# Fitting a nanobody to a polyhydroxyalkanoic acid system protein

The starting design is a nanobody that sits against helices and a neighbouring strand and loops of its target, a polyhydroxyalkanoic acid system protein from Candidatus Accumulibacter.

Target sequence: MSDINIRRQHGKTRADARSSAEHMASELKEEFDLDYAWNGDVMRFKRPGLTGELSLDDSEVTLHIHLGFLLFALKPTIEREVHRFFDENFPT

Starting nanobody: EVQLVESGGGLVQAGGSLRLSCVASGIISSSDTLAWYRQPPGNERDWVATILLGYTAYADSVKGRFTVSRDNAKNTLYLQMNSLEPEDTATYYCWDEDLKIWGQGTLVTVSS

Numbering runs sequentially along each chain, without an antibody scheme. The nanobody's CDR1, CDR3 and framework gather around the target's Leu70, while CDR2 covers target residues including Phe32 and Leu74. The binder's Asp32 and Asp98 both form salt bridges with the target's Arg47.

All structures and effects on binding here are computed, not measured. Each trial mutates the incumbent, the best design so far.

## The helical surface and its edge

Trial 1. What does Ala35Leu do in CDR1?

Result: The variant is a much poorer predicted binder. Ala35 packs against the target's Leu70, but leucine only grazes it, and the binder's Thr33 and Tyr37 lose hold of it too. The extra bulk probably pushes the surfaces apart.

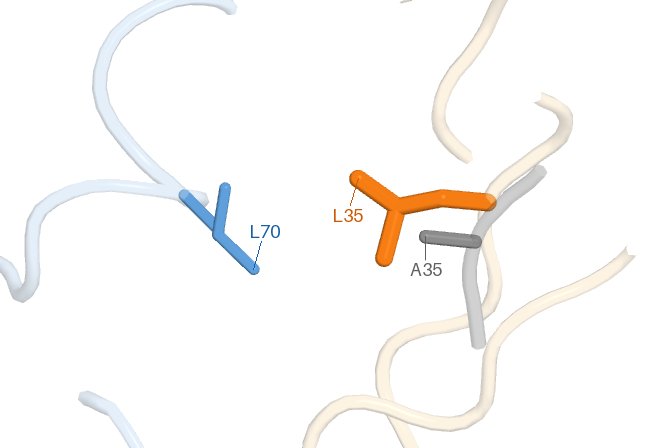
Ala35Leu beside the target's Leu70, with the old side chain gray, the new one orange and target residues blue. In every panel, a dashed line is a polar contact in that particular model; the discussion ignores those that don't recur across predictions.

Trial 2. How does Tyr55Leu fare in CDR2?

Result: It gives a poorer predicted binder. Tyrosine hydrogen-bonds to the target's Glu31 and packs against Phe32, Leu74 and Thr77. Leucine keeps only Thr77.

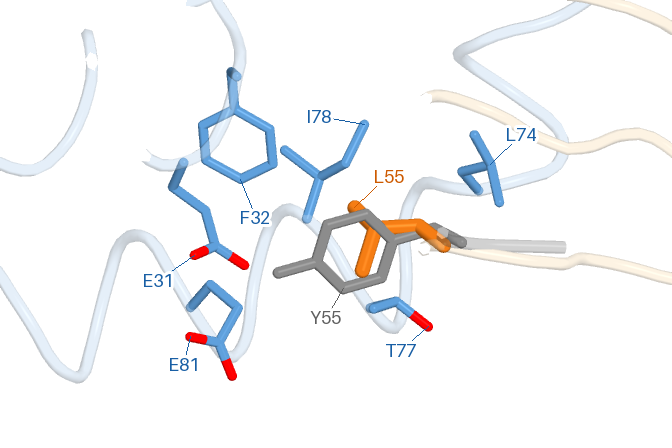
Tyr55Leu among the target's Glu31, Phe32, Leu74 and Thr77.

Trial 3. What follows from Thr33Gln in CDR1?

Result: This design is a poorer predicted binder. Both side chains touch the target's Leu70 and Leu71, but only threonine hydrogen-bonds to Arg47. Glutamine's longer reach may misplace its polar end.

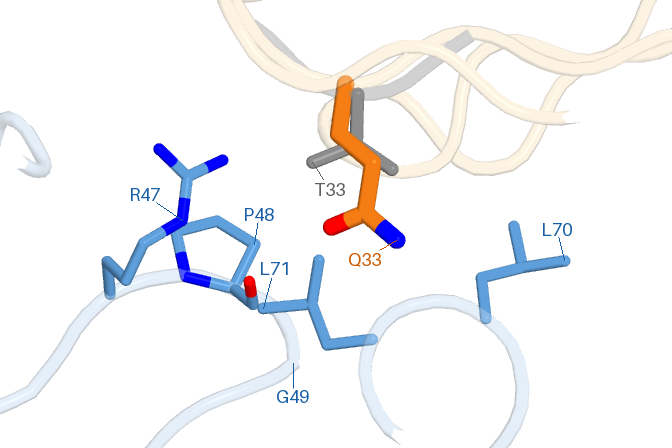
Thr33Gln near the target's Arg47, Leu70 and Leu71.

Trial 4. What about Tyr55Thr?

Result: The mutant is a better predicted binder and becomes the incumbent. Threonine keeps the target's Leu74 and Thr77 while giving up Glu31 and Phe32. Elsewhere, the binder's Ser31 backbone bonds to Arg47 and Thr50 reaches Leu74. The binder's Asp32 loses its salt bridge but escapes the like charge of the target's Asp33. A compact side chain may let the nanobody settle more comfortably.

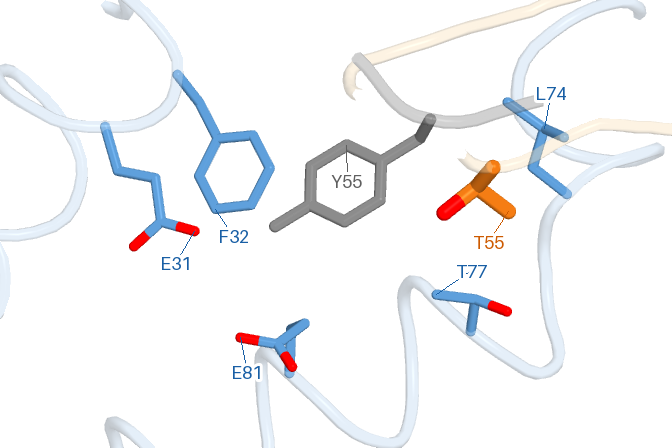
Tyr55Thr among the target's Glu31, Phe32, Leu74 and Thr77.

Trial 5. How does Ala35Met compare?

Result: It makes a much poorer predicted binder, with no reliable pose. Together with the leucine variant, this suggests that alanine leaves little spare room against the target's Leu70.

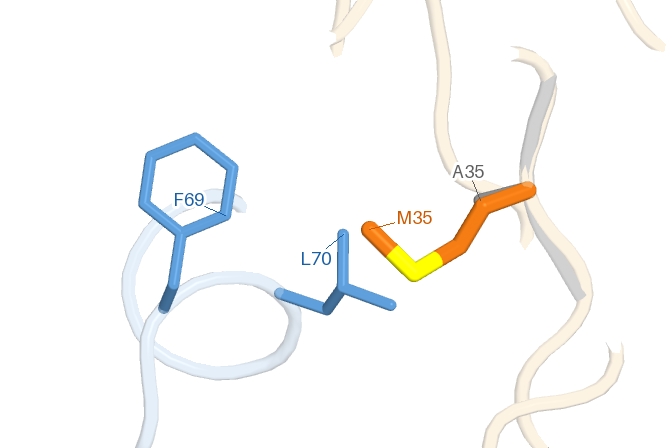
Ala35Met, laid onto the incumbent's pose, beside the target's Phe69 and Leu70.

## The loops around the target's Arg47 and Leu74

Trial 6. What happens with Asp98Asn in CDR3?

Result: A better predicted binder emerges and takes over as incumbent. The salt bridge to the target's Arg47 becomes a hydrogen bond, packing on Pro48 stays, and the binder's Ser31 now touches the target's Phe32. A neutral group may cost less to withdraw from water.

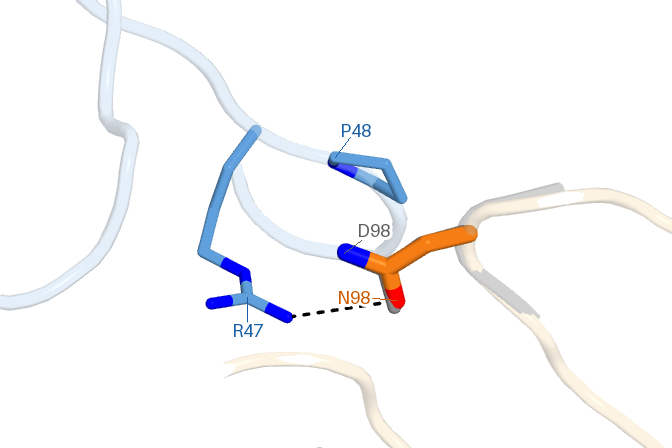
Asp98Asn beside the target's Arg47 and Pro48.

Trial 7. What do Leu52Val and Leu53Pro do together in CDR2?

Result: The pair yields a much poorer predicted binder. Valine still meets the target's Leu74, but proline loses leucine's contact with Phe32, and the binder's Thr50 leaves Leu74. Proline may distort the loop, though either mutation could be responsible.

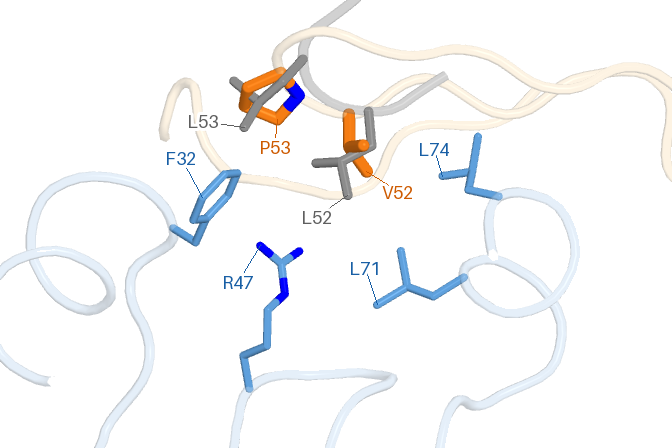
Leu52Val and Leu53Pro near the target's Phe32, Leu71 and Leu74.

Trial 8. How do Ser31Ile and Thr33Val fare in CDR1?

Result: The double mutant is a poorer predicted binder. Isoleucine keeps serine's contacts and adds the target's Asp33. Valine retains Leu70 and Leu71 but has no hydroxyl to bond with Arg47. That loss echoes Thr33Gln, although it is not isolated here.

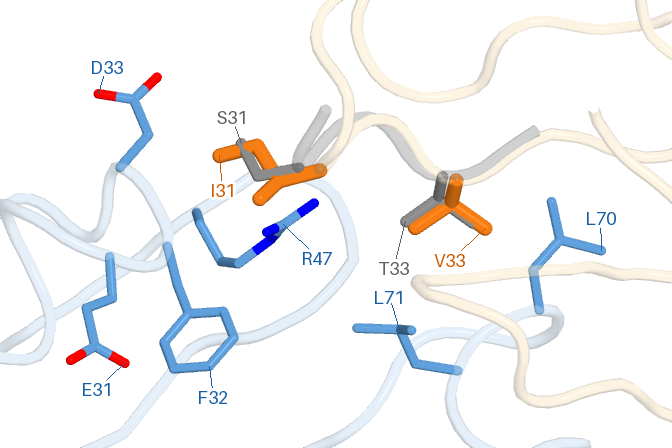
Ser31Ile and Thr33Val with the target's Phe32, Asp33, Arg47, Leu70 and Leu71.

Trial 9. What comes of Ser31Asn with Glu97Val?

Result: This is a much poorer predicted binder that cannot be placed with confidence. In the incumbent, Ser31 engages the target's Phe32 and Arg47, and Glu97 in CDR3 rests on Leu70. The two effects cannot be separated.

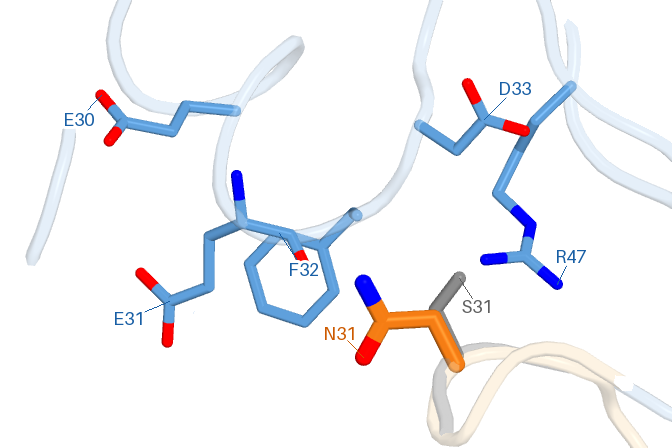
Ser31Asn, laid onto the incumbent's pose, near the target's Phe32, Asp33 and Arg47.

Trial 10. And Ser31Leu with Thr50Gly?

Result: Together they make a much poorer predicted binder. The pose shifts, and position 31 loses the target's Phe32 and Arg47 while position 50, in CDR2, loses Leu74. The binder's Thr33 and Ala35 also leave Leu70, and new contacts from Tyr37 to the target's Phe69 apparently cannot compensate.

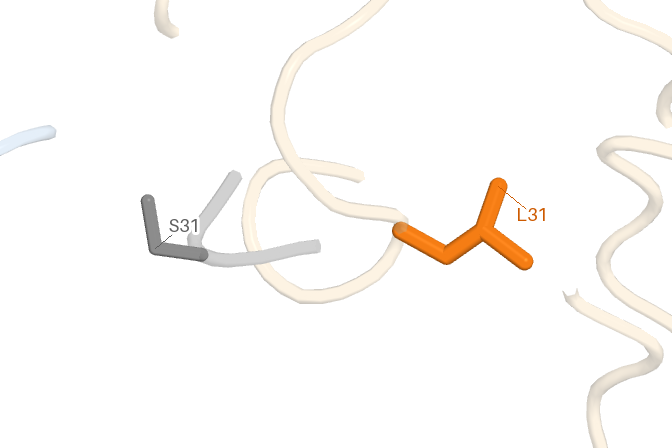
Ser31Leu, with the old binder laid onto the new pose and no target residue near enough to draw.

Trial 11. What is the effect of Leu52Ile?

Result: The design is a much poorer predicted binder, without a dependable pose. Leucine packs on the target's Leu74. Isoleucine is just as large but branches nearer the backbone, so shape probably matters.

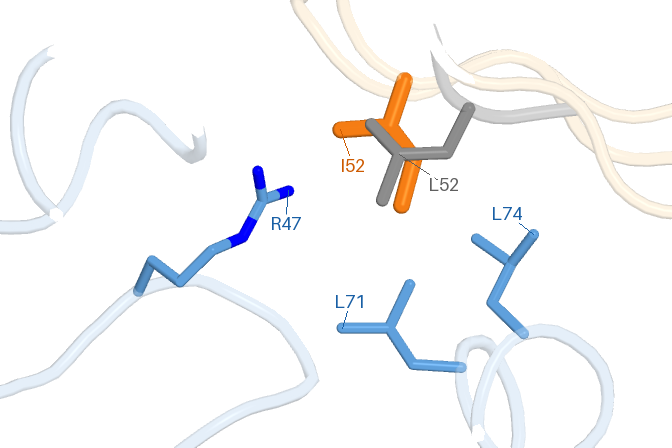
Leu52Ile near the target's Arg47, Leu71 and Leu74.

Trial 12. How does Ala57Leu do in CDR2?

Result: It produces a much poorer predicted binder whose placement is uncertain. Ala57 lies against the target's Ala73, and so close an approach probably leaves no space for leucine.

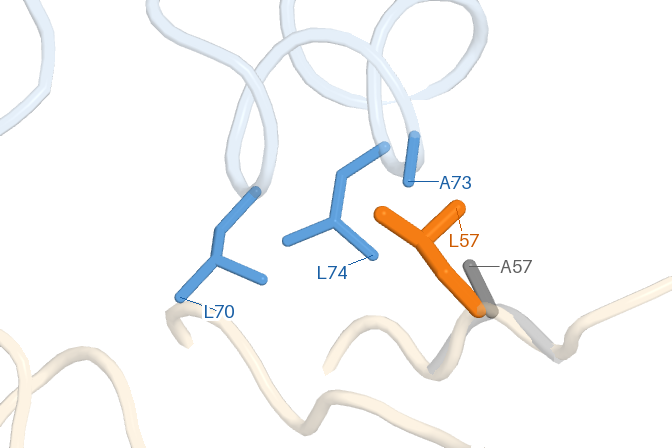
Ala57Leu, laid onto the incumbent's pose, near the target's Leu70, Ala73 and Leu74.

## The rim and the hydrophobic centre

Trial 13. What do Ser31Thr and Lys100Glu bring?

Result: The combination is a better predicted binder and the new incumbent. Threonine keeps the target's Phe32 and the backbone bond to Arg47, and adds Asp33. The binder's Glu97 also gains Pro48. Position 100, in CDR3, has no lasting target contact before or after, but its charge reversal could act at a distance, so neither mutation earns sole credit.

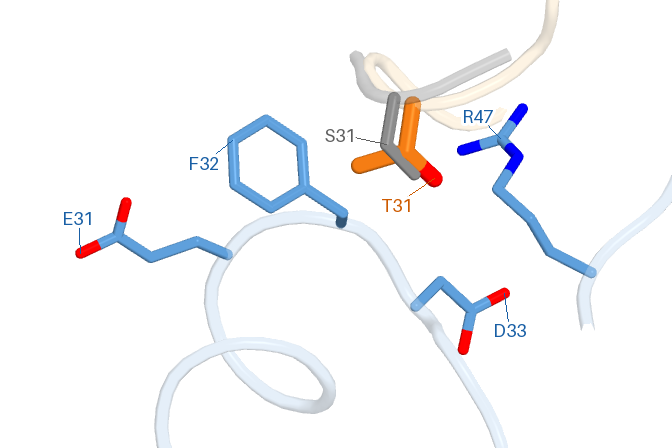
Ser31Thr beside the target's Phe32, Asp33 and Arg47.

Trial 14. What does Asp32Asn do in CDR1?

Result: The variant is about as good a predicted binder, and the incumbent stays. Either side chain only brushes the target's Arg47, which may explain why the charge matters little.

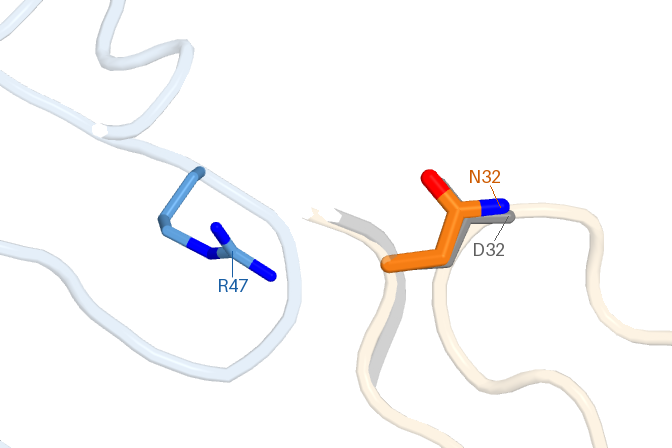
Asp32Asn near the target's Arg47.

Trial 15. Where does Thr55Leu lead?

Result: It leads to a poorer predicted binder. Leucine touches the target's Leu74 and Thr77 just as threonine does. The binder's Glu97 loses Pro48, but other residues gain packing on Leu70 and Leu74, so the contacts do not readily explain the decline.

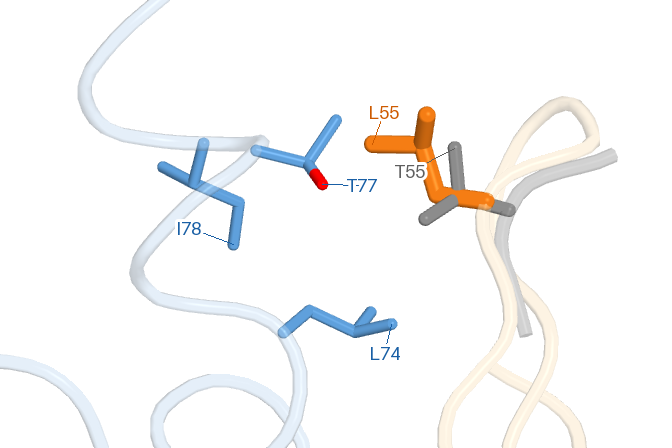
Thr55Leu beside the target's Leu74, Thr77 and Ile78.

Trial 16. What about Leu52Ser with Thr55Asn?

Result: These give a poorer predicted binder. Serine merely skims the target's Leu74, asparagine keeps only Thr77, and the binder's Thr50 loses Leu74 as well. The polar pair seems to uncover this hydrophobic patch, despite a new hydrogen bond from Thr31 to the target's Asp33.

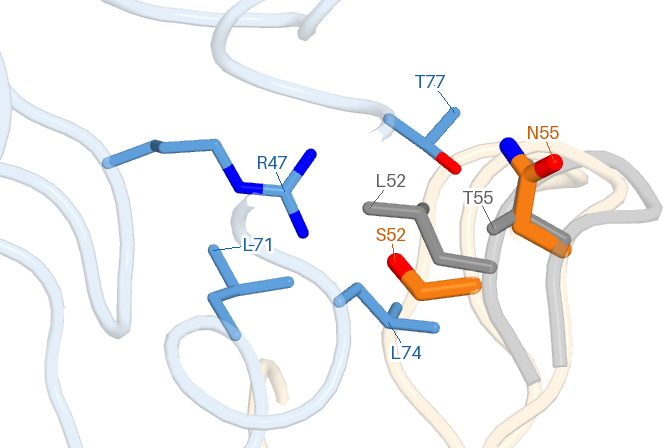
Leu52Ser and Thr55Asn near the target's Leu71, Leu74 and Thr77.

Trial 17. How does Leu52Ile fare in the present incumbent?

Result: Again it is a much poorer predicted binder with no trustworthy pose. The repeat supports the inference that leucine's shape suits the target's Leu74.

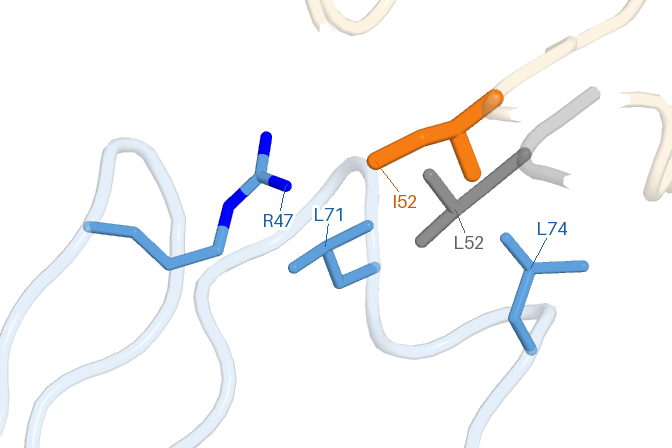
Leu52Ile with the target's Arg47, Leu71 and Leu74.

Trial 18. What does Glu97Thr do alone?

Result: The mutant is a much poorer predicted binder, and its position on the target is unresolved. Glutamate packs against the target's Pro48 and Leu70. Threonine, like the earlier valine, is short and branched and may be unable to span them.

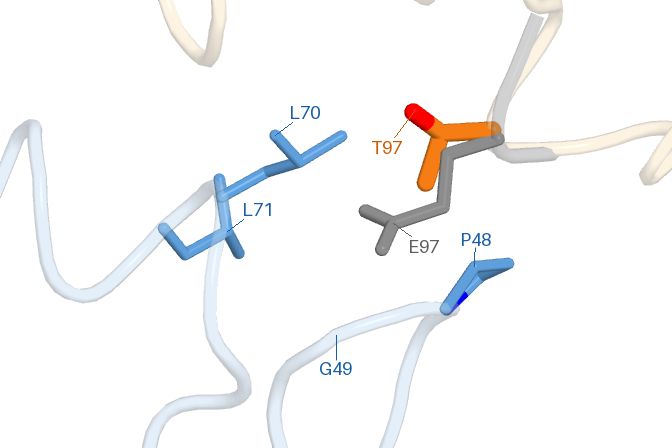
Glu97Thr, laid onto the incumbent's pose, near the target's Pro48, Leu70 and Leu71.

Trial 19. How does Asn98Thr compare?

Result: It is a comparable predicted binder, so asparagine stays. Threonine keeps the target's Pro48 but drops the hydrogen bond to Arg47, suggesting that this bond is dispensable.

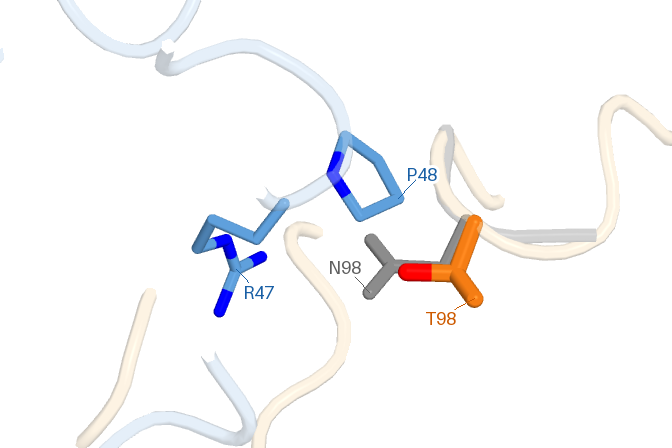
Asn98Thr beside the target's Arg47 and Pro48.

## The whole interface

The best design is the incumbent from trial 13, carrying Ser31Thr, Tyr55Thr, Asp98Asn and Lys100Glu. It is a much better predicted binder than the start, with a confidently modelled interface.

Final nanobody: EVQLVESGGGLVQAGGSLRLSCVASGIISSTDTLAWYRQPPGNERDWVATILLGTTAYADSVKGRFTVSRDNAKNTLYLQMNSLEPEDTATYYCWDENLEIWGQGTLVTVSS

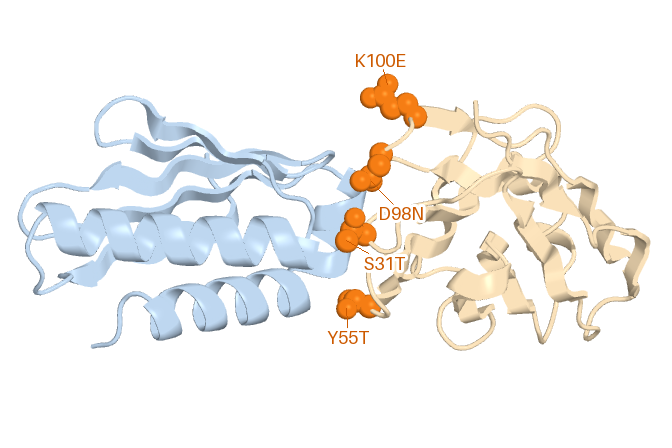
The final complex, with the target pale blue, the binder pale orange and the side chains that differ from the start as orange spheres.

The predictions favor a close fit over the target's hydrophobic helical surface. That means alanine at binder positions 35 and 57, facing Leu70 and Ala73, and leucine at 52 with threonine at 55, covering Leu74. The binder's Trp47, Thr50 and Leu53 complete this packing, though none is tested alone.

Around the target's Arg47 and Pro48, the predictions favor the hydroxyl of binder Thr33, the long side chain of Glu97 and a small neutral polar residue at 98. Thr31, whose backbone bonds to Arg47, is supported only together with Glu100. Salt bridges to Arg47 appear unnecessary. The changes to avoid are added bulk at 35 or 57, leucine at 55, and side chains that branch close to the backbone at 52 or 97.